Engineer: The site on this cyanobacterial 8-oxo-dGTP diphosphatase mixes exposed strand backbone, greasy side chains and acidic groups. How does a helical minibinder cover the grease while satisfying the polar atoms?

The target is: MTDSLPRKQIGVAIIINDRGEILIDRRLDQGSMANLWEFPGGKVEPGESFEECVIREIKEEIGLEIAIEQHLATFDHDYPQFHLTFGAYHCSIVTGEPKAIACQEVRWVTPKELNNFTFPEANYVLIELIQTQLTQQSNPEQ

The starting binder is: SESSKEEKAQEMQEEFKRSLERHVKSVKQVMKNIESEEDRLLLIERIMAHLQKRKKEFKEEMKEQGLEFDEEEMQELMAYLKKELMQ

Analyst: Binder helix 1 lies along the target strand around F75 and D76, while helix 2 meets the target helix around E128 and T132. Residues we discuss above 70 are the target's, and the rest are the binder's. All structures and outcomes here are computed, not measured.

Engineer: The starting design is our template. What about S26D and Q29K in helix 1, with L42Q in helix 2?

Analyst: Predicted affinity falls sharply, and the mutant has no reliable pose. S26 and Q29 both hydrogen-bond to the target's D76 backbone, and L42 rests against Q136. Aspartate may be unwelcome near an acidic strand, but no single edit can be blamed.

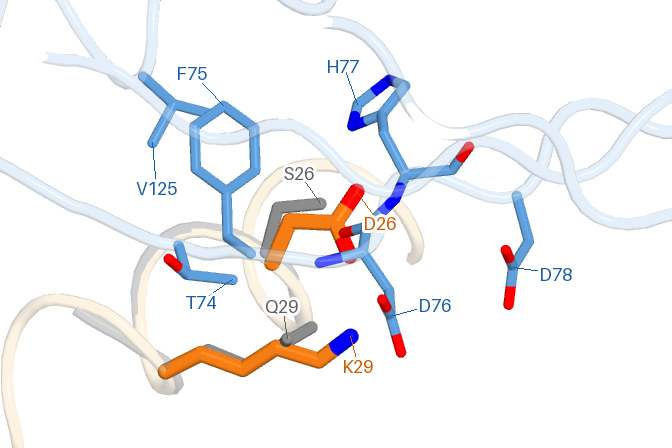
S26D and Q29K are overlaid on the template's pose near F75, D76 and H77, with old side chains gray, new ones orange and target residues blue. Only one of the repeated predictions is pictured each time, with dashes for its possible hydrogen bonds; the text counts only contacts that most of the models share.

Engineer: And N33H, further along helix 1?

Analyst: It is a far poorer predicted binder. N33 has no lasting target contact, and with histidine the complex cannot be placed confidently. The contacts offer no explanation.

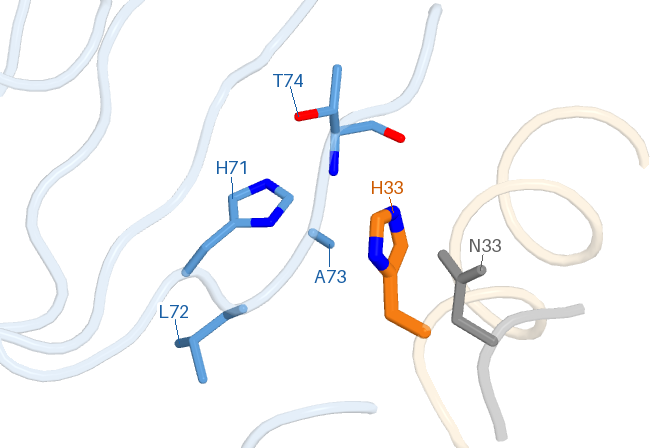
N33H is shown with target L72, A73 and T74.

Engineer: What do V27R, E38L and R46K do together?

Analyst: This mutant underperforms badly in silico, with no dependable pose. In the template, V27 touches target V125, R46 touches Q131, and E38 has no regular partner. A bulky charge against V125 is one possible cause.

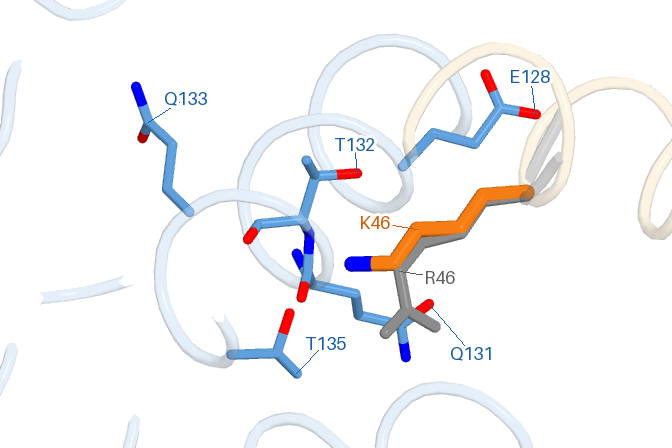
R46K is overlaid on the template's pose near E128, Q131 and T132.

Engineer: How does L43F fare in helix 2?

Analyst: Predicted affinity is much lower. Leucine lies against target E128 and T132, and phenylalanine against E128 and L129. Despite gains along the strand, binder H23 stops packing on E128 and H50 loses its hydrogen bond to it, suggesting that the ring disturbs its neighbors.

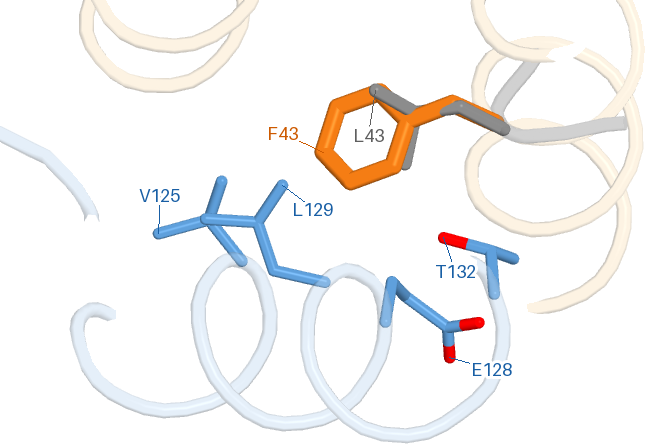
L43F is shown with target V125, E128, L129 and T132.

Engineer: Suppose L43F comes with R22W and L42F.

Analyst: Predicted affinity again drops steeply, and no convincing pose emerges. Besides enlarging both helix 2 leucines, this removes binder R22's salt bridge to target E121. The separate costs are unknown.

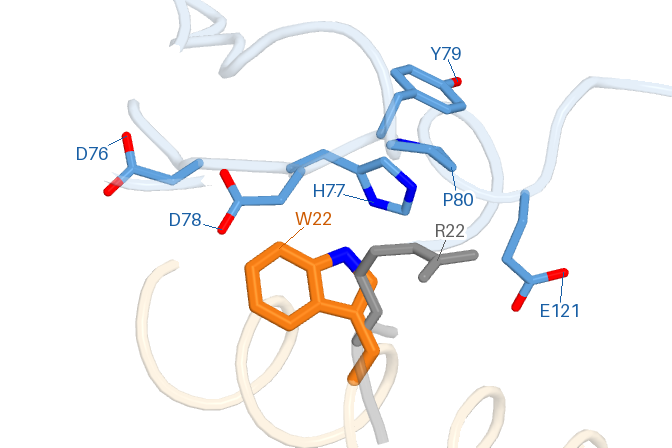
R22W is shown with target H77, D78, Y79 and E121.

Engineer: What about D39L, early in helix 2?

Analyst: It is a poorer predicted binder. Aspartate only grazes target T132 and Q136, and leucine merely adds a brush with Q133. It seems to bury little, while binder H23 loses its contacts with E128.

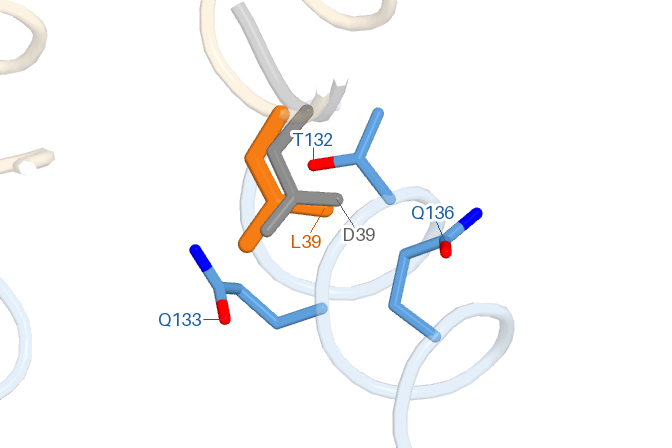
D39L is shown with target T132, Q133 and Q136.

Engineer: And L42I?

Analyst: Predicted affinity is essentially unchanged. The side chain trades target Q136 for T132, apparently an even exchange. The starting design remains the template.

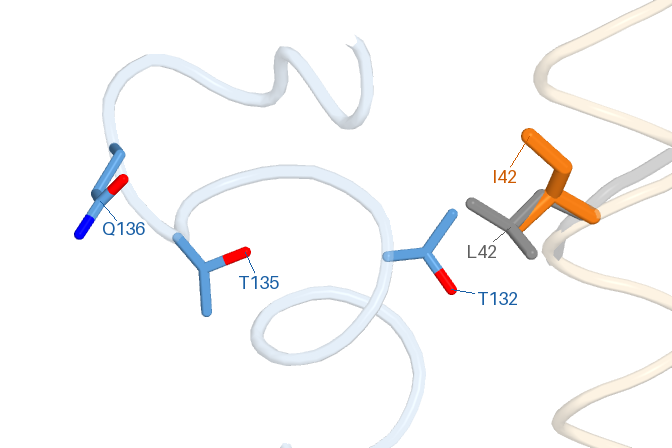
L42I is shown with target T132, T135 and Q136.

Engineer: What happens with V27A, N33H and L43F combined?

Analyst: Predicted affinity rises, and this mutant becomes the template. A27 only skims target V125, while F43 covers V125, E128, L129 and T132. H33 sits against L72 and A73 and hydrogen-bonds to the T74 backbone. Binder I34 also gains L129, although S19 loses its bond to E121.

N33H and L43F each underperform alone, so context matters. Trimming V27 may make room for the phenylalanine and let the helices settle differently, but V27A is never tested by itself.

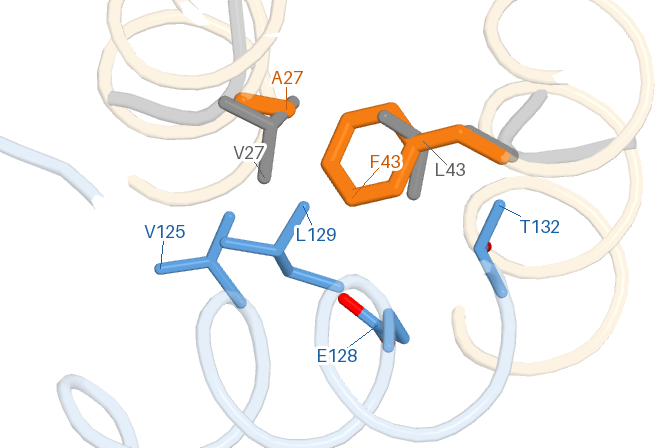
L43F and V27A are shown with target V125, E128, L129 and T132.

Engineer: On that template, what does Q29F do?

Analyst: It lowers predicted affinity greatly. Both side chains lie against target F75 and D76, but only glutamine hydrogen-bonds to D76, including its backbone. A ring probably covers the strand's polar groups without satisfying them.

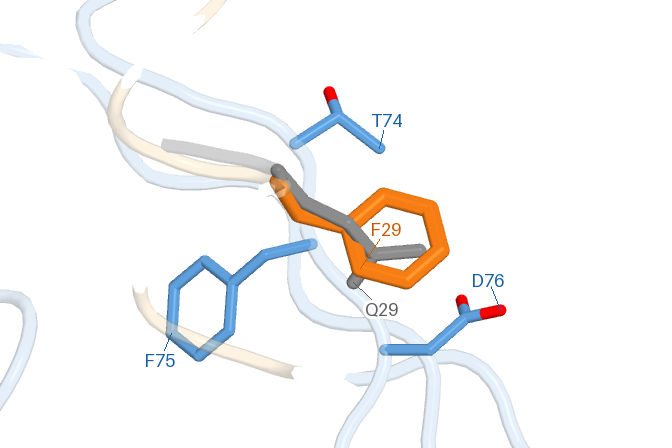
Q29F is shown with target T74, F75 and D76.

Engineer: How about L42M?

Analyst: The mutant performs about equally in silico. Methionine keeps target T132 and lets go of Q136, so this edge position seems to accept various aliphatic shapes. L42 stays.

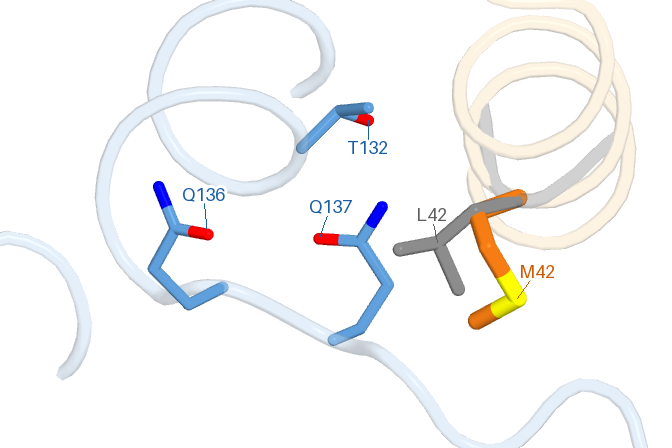
L42M is shown with target T132, Q136 and Q137.

Engineer: And H33T?

Analyst: Predicted affinity holds level. Threonine still meets target L72 and A73, and it hydrogen-bonds to the backbone of L72 instead of T74. One backbone partner appears to substitute for another. The template keeps H33.

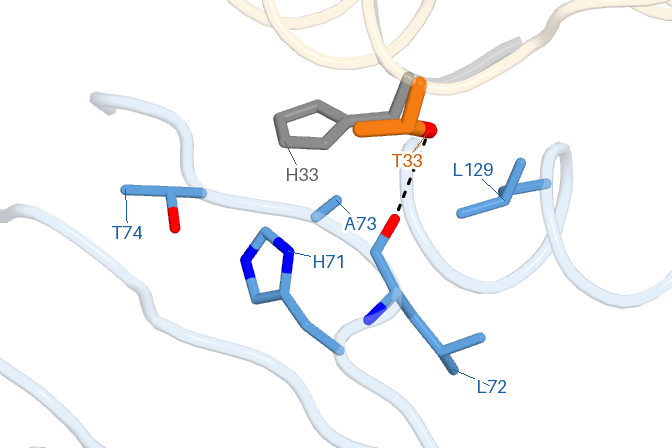
H33T is shown with target L72, A73 and T74.

Engineer: What about I34F, in the loop after helix 1?

Analyst: It is neither a better nor a poorer predicted binder. The ring keeps isoleucine's contact with target L129 and adds Q133, while binder R54 loses its salt bridge to E121. The extra bulk brings no net benefit, so I34 stays.

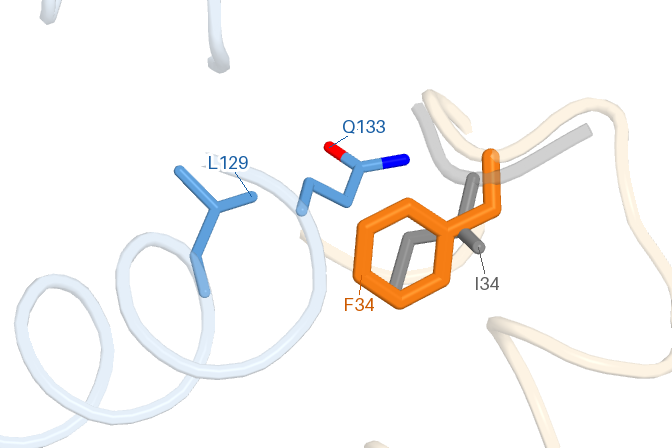
I34F is shown with target L129 and Q133.

Engineer: What does V30Y do in helix 1?

Analyst: Predicted affinity plunges, and the pose becomes uncertain. V30 nestles among target A73, F75, V125 and L129, where strand meets helix. Tyrosine is probably too large for that nonpolar hollow.

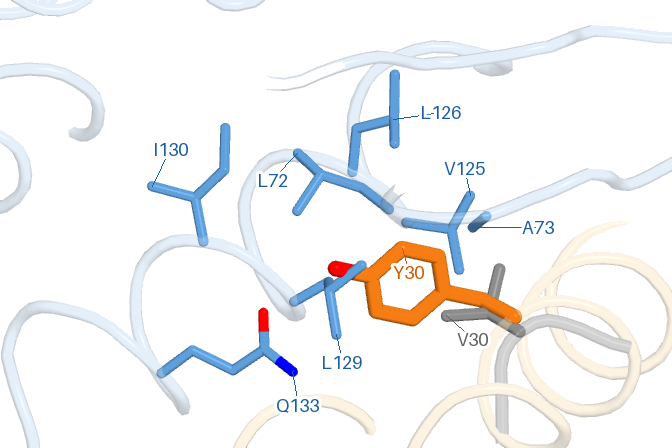
V30Y is overlaid on the template's pose near A73, V125 and L129.

Engineer: Take R22K, S26F and F43Y together.

Analyst: That is a much poorer predicted binder, without a trustworthy pose. In the template, R22 leans on target H77, S26 bonds to the D76 backbone, and F43 covers the helix. Replacing serine with a ring or adding a hydroxyl near L129 could each hurt.

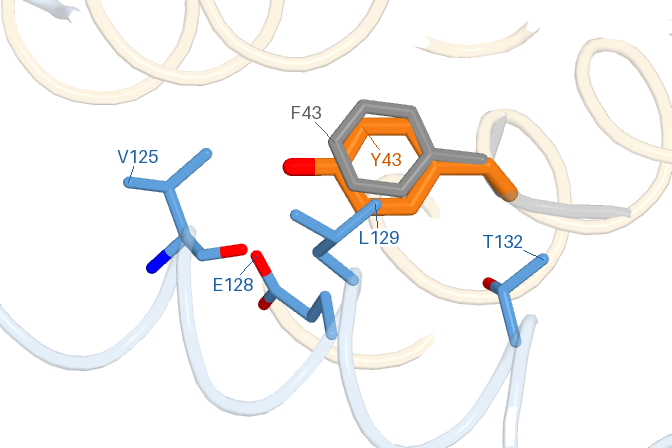
F43Y is overlaid on the template's pose near V125, E128 and L129.

Engineer: And Q29K, F43E and R54Y?

Analyst: Predicted affinity is far lower, again with no settled pose. The edits replace Q29's hydrogen-bonding amide, put an acid near target E128 and L129, and remove R54's salt bridge from helix 2 to E121. Any of these could contribute.

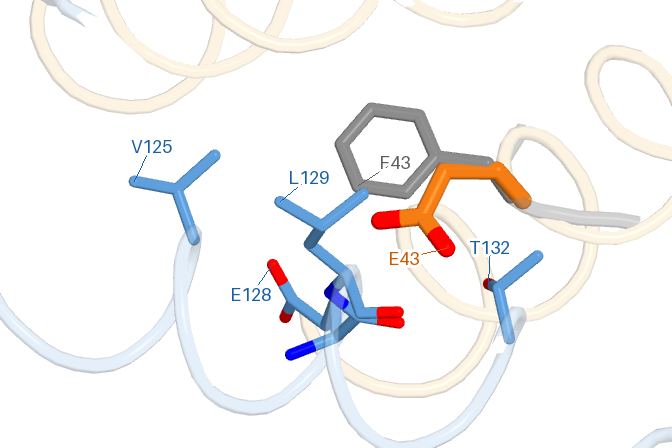
F43E is overlaid on the template's pose near V125, E128 and L129.

Engineer: What about H23L in helix 1?

Analyst: It outperforms the template in silico and replaces it. Histidine hydrogen-bonds to target E121 and E128 and touches Y124 and V125, whereas leucine keeps only V125. Binder S26 now packs against F75 and V125, and I47 reaches V125, although F43 slips off it. Q29 loses one bond to D76 but keeps the backbone one. Closer nonpolar packing plausibly outweighs the lost bonds to glutamates, which water can satisfy.

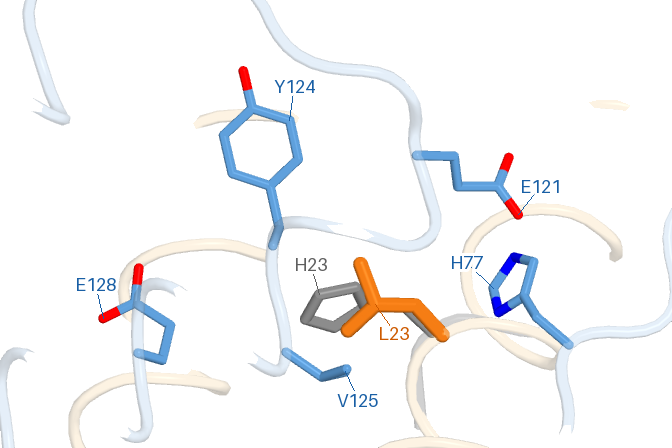
H23L is shown with target E121, Y124, V125 and E128.

Engineer: How does M12K fare, earlier in helix 1?

Analyst: Predicted affinity barely moves. Neither side chain holds a target contact, so the charge is probably too distant to matter. M12 stays.

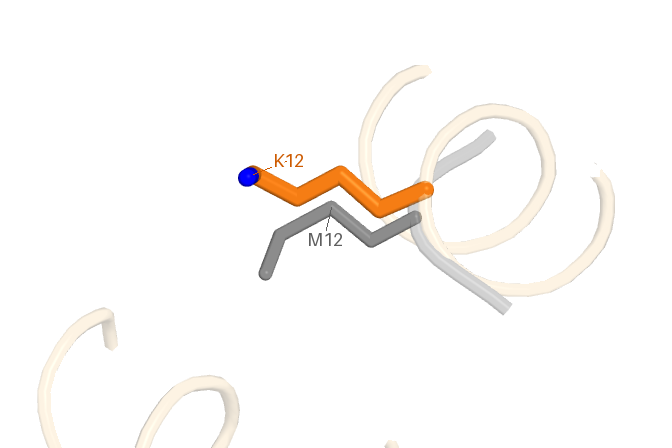
M12K is shown with no target residue close enough to draw.

Engineer: And I34E in the loop?

Analyst: Predicted affinity falls. Isoleucine rests on target L129, but glutamate hardly reaches L129 or Q133. Binder H33 also loses L72, and S26 and I47 lose V125. Since phenylalanine is tolerated here, the position seems to need a hydrophobic side chain.

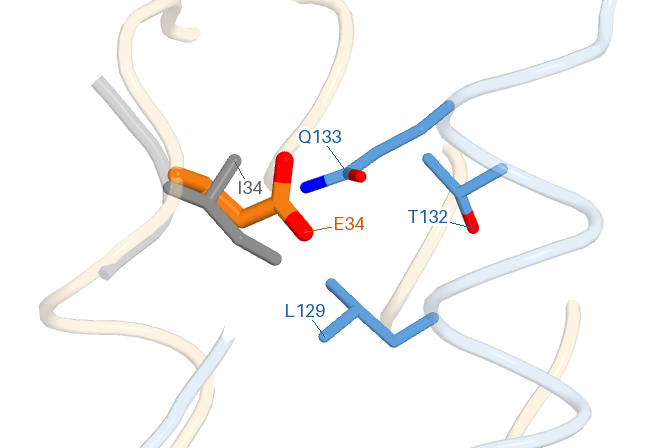
I34E is shown with target L129, T132 and Q133.

Engineer: What about E57A in helix 2?

Analyst: Predicted affinity stays about the same. Neither glutamate nor alanine engages the target consistently, and the edit is not kept.

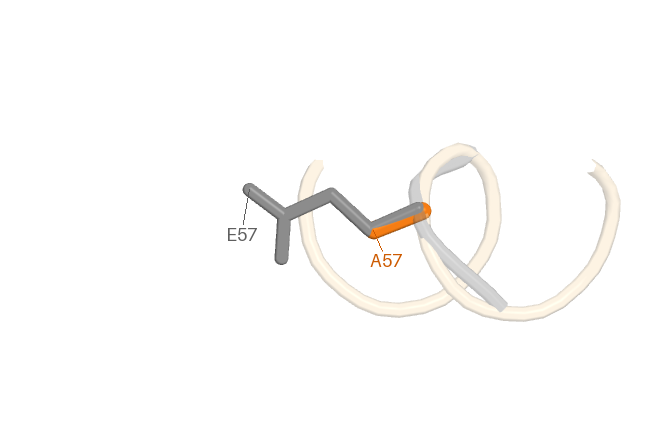
E57A is shown with no target residue close enough to draw.

Engineer: Which design is best overall?

Analyst: The one carrying H23L, V27A, N33H and L43F. It is a far better predicted binder than the start, with a confidently modelled interface.

Its sequence is: SESSKEEKAQEMQEEFKRSLERLVKSAKQVMKHIESEEDRLLFIERIMAHLQKRKKEFKEEMKEQGLEFDEEEMQELMAYLKKELMQ

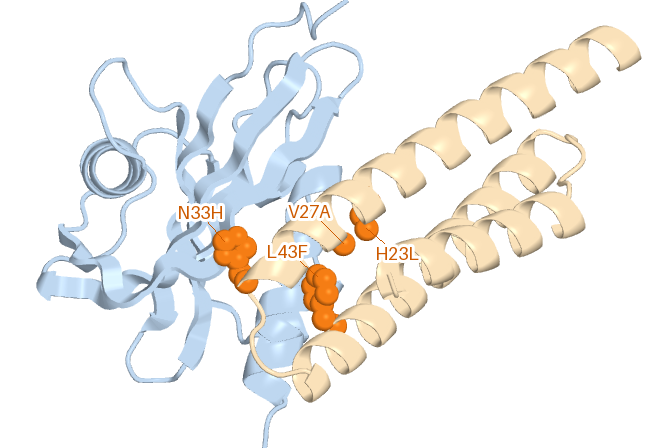
The final complex shows the target in pale blue, the binder in pale orange and the side chains changed from the start as orange spheres.

Engineer: So what does this target want from a binder?

Analyst: The predictions favor nonpolar cover over target F75, V125 and L129. On the binder, that means leucine at 23, compact valine at 30, a hydrophobe at 34, and isoleucine at 47. Phenylalanine at 43 is favored in company with A27 and H33.

Along the strand, they favor side chains that hydrogen-bond to the target's backbone: serine at 26, glutamine at 29, and histidine or threonine at 33. Binder R22 and K25 pair with target E121 and D78 in the final model, though their individual worth is untested. Position 42 accepts leucine, isoleucine or methionine.

The predictions argue against aromatic rings at 29 or 30, an acid at 34, leucine at 39, and introducing H33 or F43 alone.